Mutations in a nanobody directed at a Campylobacterales monooxygenase

The nanobody covers a patch of a Campylobacterales antibiotic biosynthesis monooxygenase where an alanine-rich helix runs through a short loop into a strand, with a second helix alongside. Nothing described here has been made or assayed; structures and outcomes alike are computed.

Target sequence: MEITKKVVFIAKDDCVQELKDLLITMVAASRAEAGCSLYNIYQLTEKPTEFTVLETWENADFLKAHGQSDHYNHYKANFEQYTADKYKDDMTILA

Starting nanobody: QVQLQESGGGLVQAGGSLRLSCAASAALFNAEAMGWYRQAPGKERAAAAAAGRNVPGNAADSVKGRFTISRDNAKNTVYLQMNSLKPEDTAVYYCAAKFFEYGLELYWGQGTQVTVSS

A model of the two together, with the target as the first chain:
């Protein structure tokens, strides 16, 4: 079953650029993974500390492989120093 | 016309190896990723392996360690090296170019049959 997630990151006030740069490193590598159908990152226009990642994986096994990737491990090791808060939601694509 | 052309399929005994090739036009080879998908009898087409221009390739868990994707940028060609083949690997294998402009857009080849006998 296809899996779609929204992941929201709130940067620490003085780490907006650092978090942005870190999250962007994920895009090309994640899109190149087998089973990746969506990987987009957005920054809120009126809240530049807030970023949203939308990602879709063909099934749970591909999402698990994503979580074991080198680019994911690099992001995971570094994001907390720049991030004030993070939350995520599972979603269903309607159209 | 822009095309992807697969070759290298065939009949092989379990435990054997095959190397699939996919010649792509320059336009499709410039995609964000190239990949191999497969469709086994009675199943939906599913990703098997993919690689980006500057991103190491990976493969689905079901074939991890047995299948390796590689690229030859001079020939606009991607390869799928398939080792330790099993009967469950029997499928039509499709080369694809992956673009992410408004979500995933896949451009497909015509496919090549791989049949693994026990």
């Amino acid at each position: 079953m296809e899996i779609t997630k929204k992941v929201v990151f709130i940067a620490k006030d003085d780490c907006v650029q650092e978090l942005k740069d870190l999250l962007i490193t994920m895009v090309a590598a994640s899109r190149a993974e087998a089973g990746c159908s969506l990987y987009n990152i957005y920054q809120l226009t009126e809240k530049p500390t807030e970023f949203t990642v939308l990602e879709t994986w063909e099934n749970a096994d591909f999402l698990k492989a994503h979580g074991q990737s080198d680019h994911y491990n690099h992001y995971k090791a570094n994001f907390e120093q720049y991030t004030a808060d993070k939350y995520k939601d599972d979603m269903t694509i309607l159209a | 016309q822009v095309q992807l052309q697969e070759s290298g399929g065939g009949l092989v005994q379990a435990g054997g190896s095959l190397r699939l090739s996919c010649a792509a036009s320059a336009a499709l080879f410039n995609a964000e990723a190239m990949g191999w998908y497969r469709q086994a009898p009675g199943k939906e087409r599913a990703a098997a392996a993919a690689a980006g221009r500057n991103v190491p390739g990976n493969a689905a868990d079901s074939v991890k360690g047995r299948f390796t994707i590689s690229r030859d940028n001079a020939k606009n060609t991607v390869y799928l090296q398939m080792n330790s083949l099993k009967p469950e690997d029997t499928a039509v294998y499709y080369c694809a170019a992956k673009f992410f402009e408004y979500g995933l857009e896949l451009y497909w080849g015509q496919g090549t049959q791989v049949t693994v006998s026990s």

Numbering is sequential along each chain and follows no antibody scheme. Target residues are labelled as such, and all others belong to the nanobody. Each variant is built on and compared with the current lead, initially the starting design.

Variant 1. A50R/F100M/G103V alters A50 in CDR2, which rests on target A34, and two CDR3 residues: F100, against target R31, C36, S37 and L38, and G103, which grazes target S37 and L38. The variant ranks far worse. It has no reliable placement, so the three effects cannot be separated.

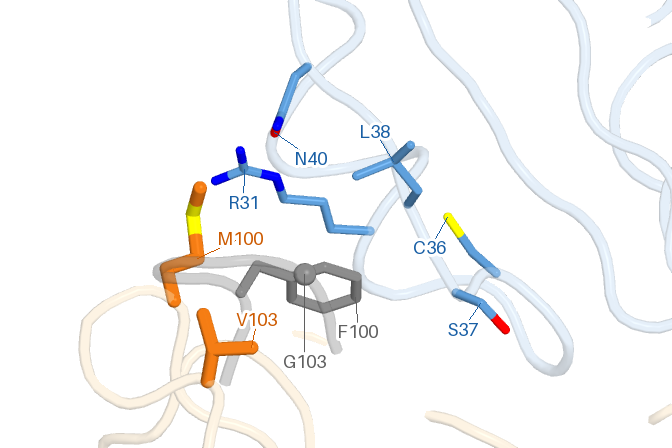
F100M and G103V overlaid on the earlier pose near target R31 and C36–L38, with old side chains gray, new ones orange and target residues blue. Here and below, any dashes link polar atoms that lie close in one sampled model; the text counts only contacts that most of the models share.

Variant 2. A33E replaces a CDR1 alanine that touches target A32. Predicted binding is much weaker, and no dependable pose emerges. A long, charged side chain probably fits poorly against the end of the target helix.

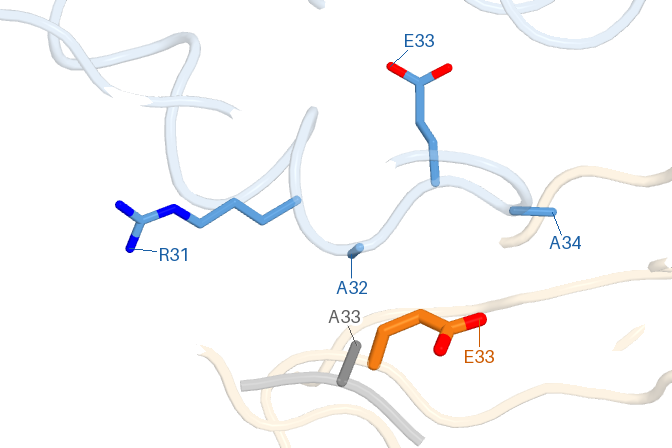
A33E beside target R31–A34.

Variant 3. F100D substitutes a carboxylate for the ring lying on target R31 and C36–L38. It comes out far behind in the prediction. The binding mode is uncertain, plausibly because aspartate cannot supply the ring's broad nonpolar surface.

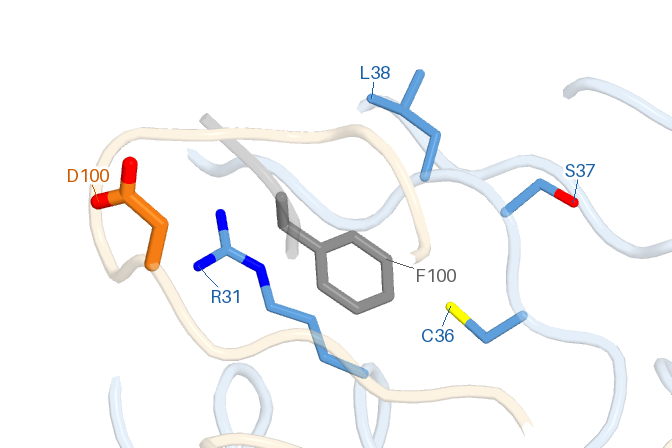
F100D overlaid on the earlier pose, with target R31 and C36–L38.

Variant 4. V55I/K98R/E101R changes V55 in CDR2, which contacts target A29 and A32; K98 in CDR3, which hydrogen-bonds to the backbone of target R31, E33 and C36; and E101, which has no lasting contact. The variant ranks better and becomes the current lead. I55 additionally reaches target A28, R98 adds a bond to the backbone of target A34, R101 stays free, and F100 loses target L38. Isoleucine's extra carbon and arginine's additional hydrogen-bond donors may both help, although no mutation is isolated.

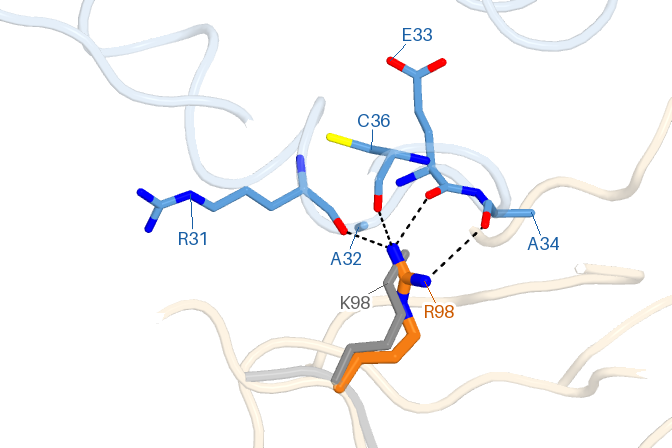
K98R with target R31–A34 and C36.

Variant 5. N58D charges a CDR2 residue that leans on target E33 and hydrogen-bonds to the backbone of target A34. It is greatly inferior by the score and lacks a credible pose. Aspartate keeps the shape but loses the amide donor, which nearby backbone carbonyls probably require.

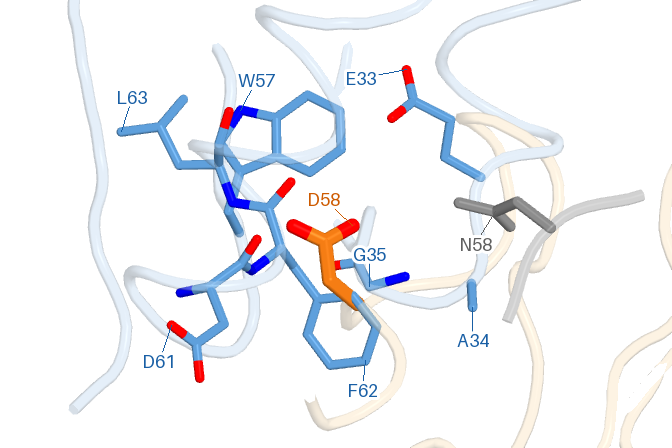
N58D overlaid on the earlier pose, near target E33–G35 and F62.

Variant 6. E32Y/A33M/A50I replaces the CDR1 glutamate that forms a salt bridge with target R31, along with the alanines on target A32 and A34. The set is predicted to destabilize the complex severely, leaving its geometry unresolved. Either the missing charge pair or crowding could be responsible.

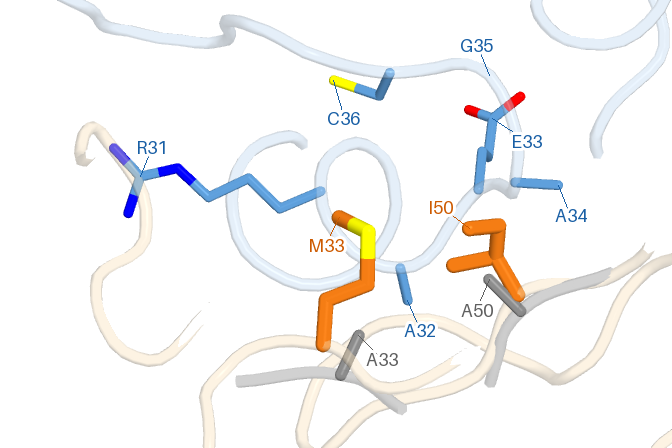
A50I and A33M overlaid on the earlier pose, with target R31–C36.

Variant 7. G52I/N58K/L104Y affects G52, which skims target A32; N58, at target E33 and A34; and L104 in CDR3, which lies against target S37 and bonds to it backbone to backbone. The variant ranks far worse. No trustworthy pose is available to show which larger side chain matters.

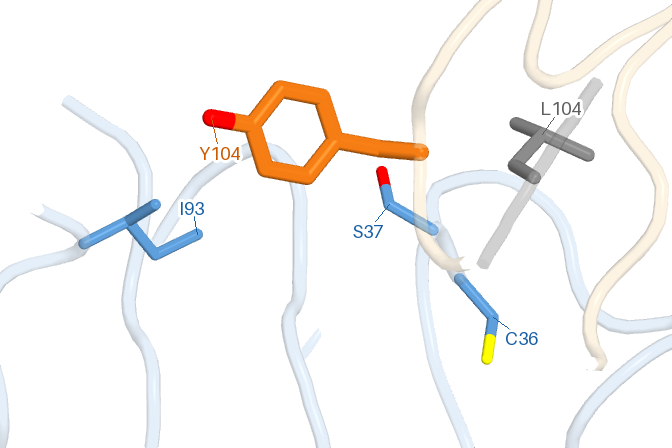
L104Y near target C36, S37 and I93.

Variant 8. A50L/I55V/R98K enlarges the alanine on target A34 and restores the original residues facing the target helix and loop backbone. Predicted binding is much weaker. L50 touches target E33 and A34 and F100 regains target L38, but V55 loses target A28, K98 lacks the bond to target A34, and L104 loses its bond to target S37. Leucine may displace the nanobody, though the reversions could also contribute.

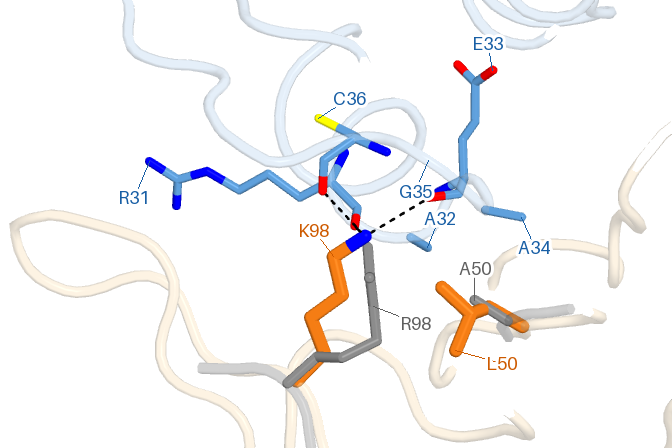
R98K and A50L with target R31–C36.

Variant 9. F100D, now in the presence of R98, removes the ring from target R31, C36 and S37. It falls far behind the current lead in the prediction. D100 makes no persistent contact. R98 lies against target R31 but loses its backbone bonds to target R31 and E33, and L104 loses its bond to target S37. The ring appears to brace these neighbouring interactions.

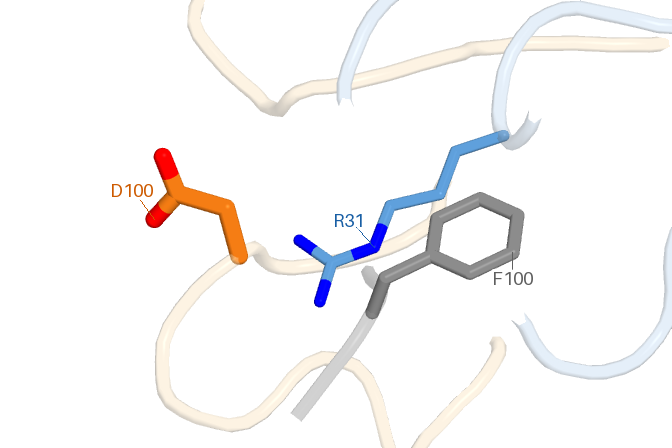
F100D near target R31, with the earlier nanobody overlaid on the new pose.

Variant 10. A51V/N58F/R98T changes A51, in marginal contact with target A32, and both side chains that bond to the target loop backbone. The result is far inferior by the score. The nanobody adopts a different pose, with F58 on target H71 and H74, while V51 and T98 only brush target T25 and I24, respectively. Losing both donors probably frees it from the original site.

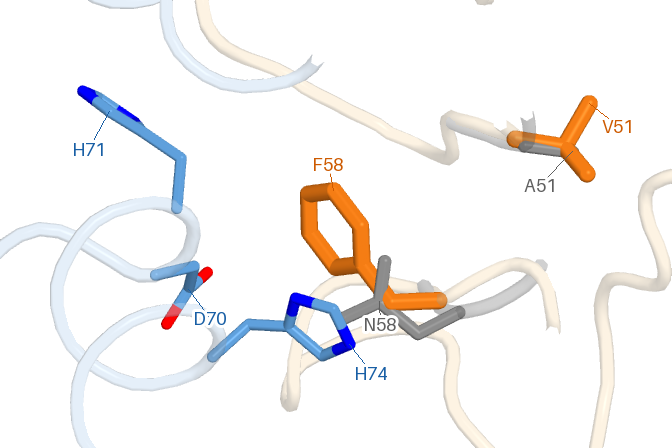
N58F and A51V with target D70, H71 and H74, the earlier nanobody overlaid on the new pose.

Variant 11. A33S/I55K/L104F alters the contacts of A33 with target A32, I55 with target A28, A29 and A32, and L104 with target S37. It ranks much worse and cannot be placed reliably. Lysine seems a poor match for three alanines, but its effect is not isolated.

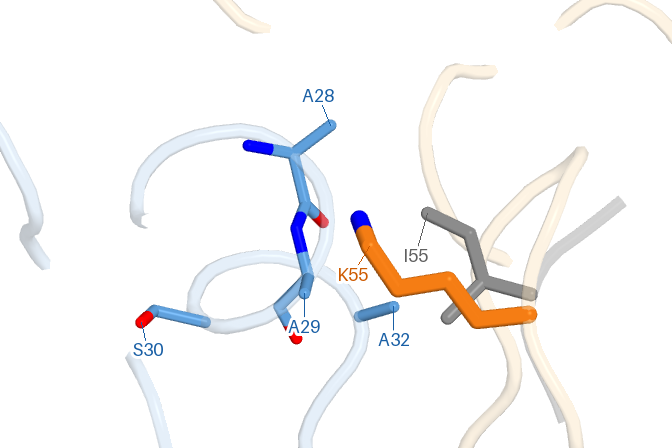
I55K overlaid on the earlier pose, with target A28–S30 and A32.

Variant 12. Y102G removes a CDR3 side chain that only grazes target L38. Predicted binding is much stronger, and this variant becomes the current lead. The G102 backbone now hydrogen-bonds to target N40. Glycine's small size and flexibility probably let CDR3 settle closer to the strand.

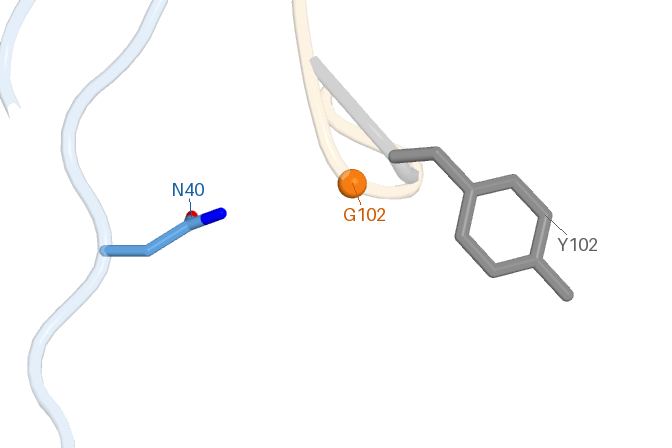
Y102G with target N40.

Variant 13. F100L exchanges the ring on target R31, C36 and S37 for a smaller hydrophobic group. The variant ranks far worse. Leucine touches the same three residues, but the bond from G102 to target N40 disappears. Together with the aspartate results, this suggests that the ring's shape, beyond its hydrophobicity, positions CDR3.

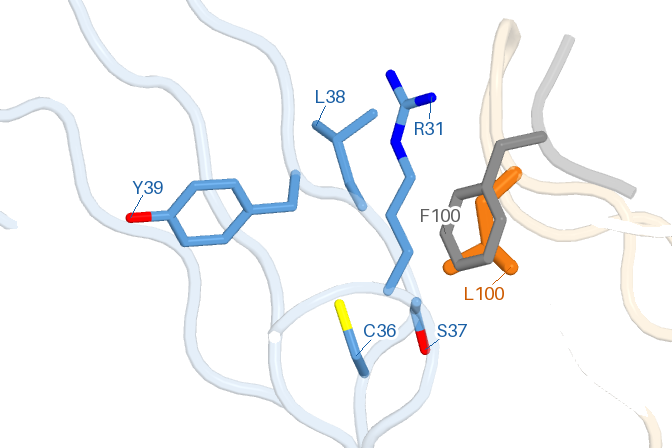
F100L with target R31 and C36–Y39.

Variant 14. A33R/G102L/L104F changes residues contacting target A32, N40 and S37, respectively. It is predicted to destabilize the complex greatly. R33 lies on target R31 and A32 and bonds to the backbone of target E33 and C36, while framework Y37 engages target E58. However, L102 and F104 hold no steady contact, and bonds from A47 to target E58 and from R98 to target R31 are lost. The new contacts apparently cannot compensate for these losses.

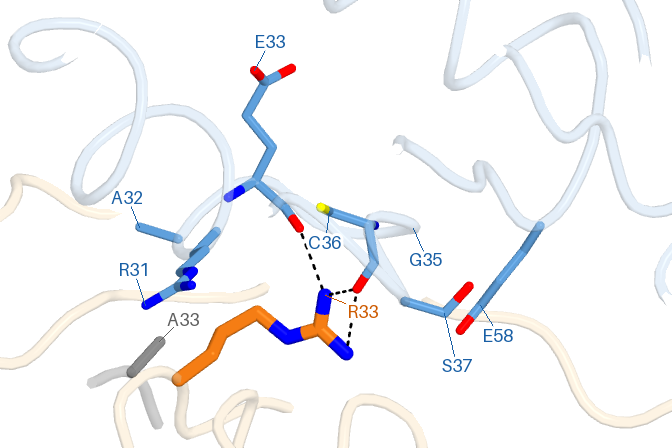
A33R among target R31–E33, G35–S37 and E58.

Variant 15. N58V replaces the amide that, in the current lead, touches target E33 and bonds to the backbone of target A32 and A34. It comes out far behind in the prediction. V58 makes no lasting contact, and framework A47 loses target E58 and F62. Like aspartate, valine has no side-chain donor, again suggesting that these bonds seat the nanobody.

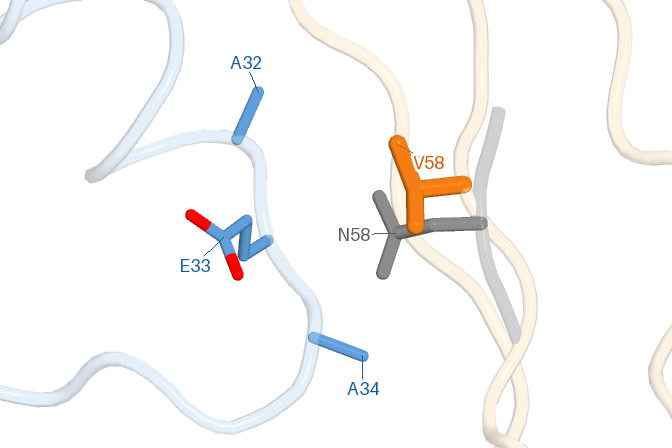
N58V beside target A32–A34.

Variant 16. I55G/R98W/G103P changes I55 on the target's helical alanines, R98 at the backbone of target R31, E33 and C36, and G103 near target S37 and L38. Predicted binding is far weaker, with no convincing pose. Lost packing, lost hydrogen bonds and a stiffer CDR3 are all possible causes.

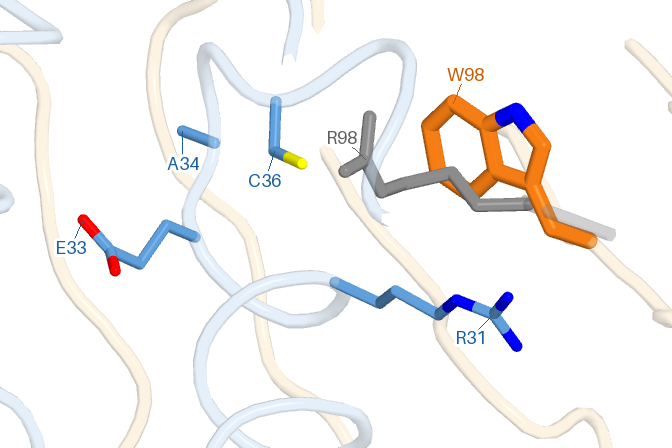
R98W overlaid on the earlier pose, with target R31, E33, A34 and C36.

Variant 17. A33G deletes the methyl group touching target A32. The ranking is essentially unchanged, and the current lead keeps A33. Glycine makes no steady contact, so staying small may matter more here than the contact itself.

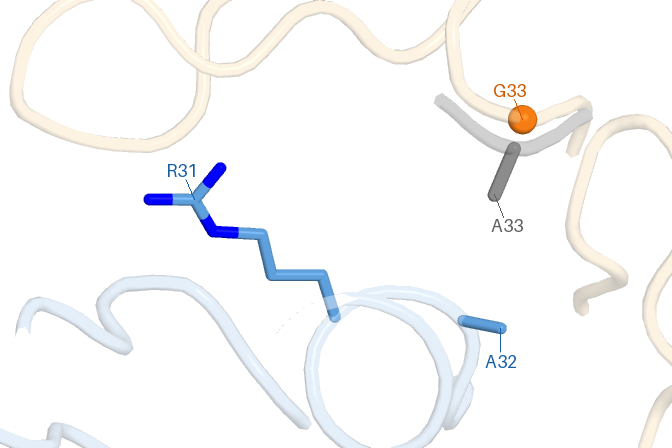
A33G beside target R31 and A32.

The best design is variant 12, which carries V55I/K98R/E101R/Y102G. It ranks far better than the starting nanobody, and its interface is predicted with confidence.

Final nanobody: QVQLQESGGGLVQAGGSLRLSCAASAALFNAEAMGWYRQAPGKERAAAAAAGRNIPGNAADSVKGRFTISRDNAKNTVYLQMNSLKPEDTAVYYCAARFFRGGLELYWGQGTQVTVSS

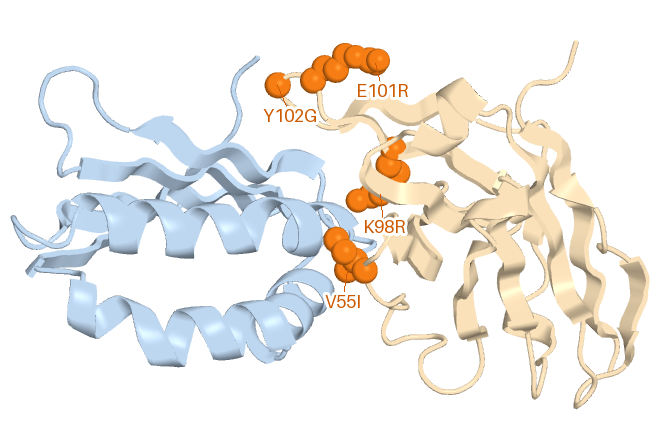
The final complex, with the target pale blue, the nanobody pale orange and side chains that differ from the start as orange spheres.

The predictions favor a binder that satisfies the target's backbone from R31 to C36 with hydrogen-bond donors: asparagine at 58 and arginine at 98. They also favor a nonpolar side chain at 55 over the helical alanines, although I55 and R98 improve the ranking only as a set with R101. Along the target strand, the preferred CDR3 has phenylalanine at 100, glycine at 102 to reach target N40, and the L104 backbone paired with target S37. The interface also retains the E32 salt bridge to target R31 and framework A47 and A60 against target F62, none of which is tested alone.

The predictions disfavor aspartate or valine at 58, aspartate or leucine at 100, and glutamate at 33, where alanine or glycine suffices. Larger residues at 50 and aromatic ones at 104 also appear best avoided, though that evidence comes only from combined mutations.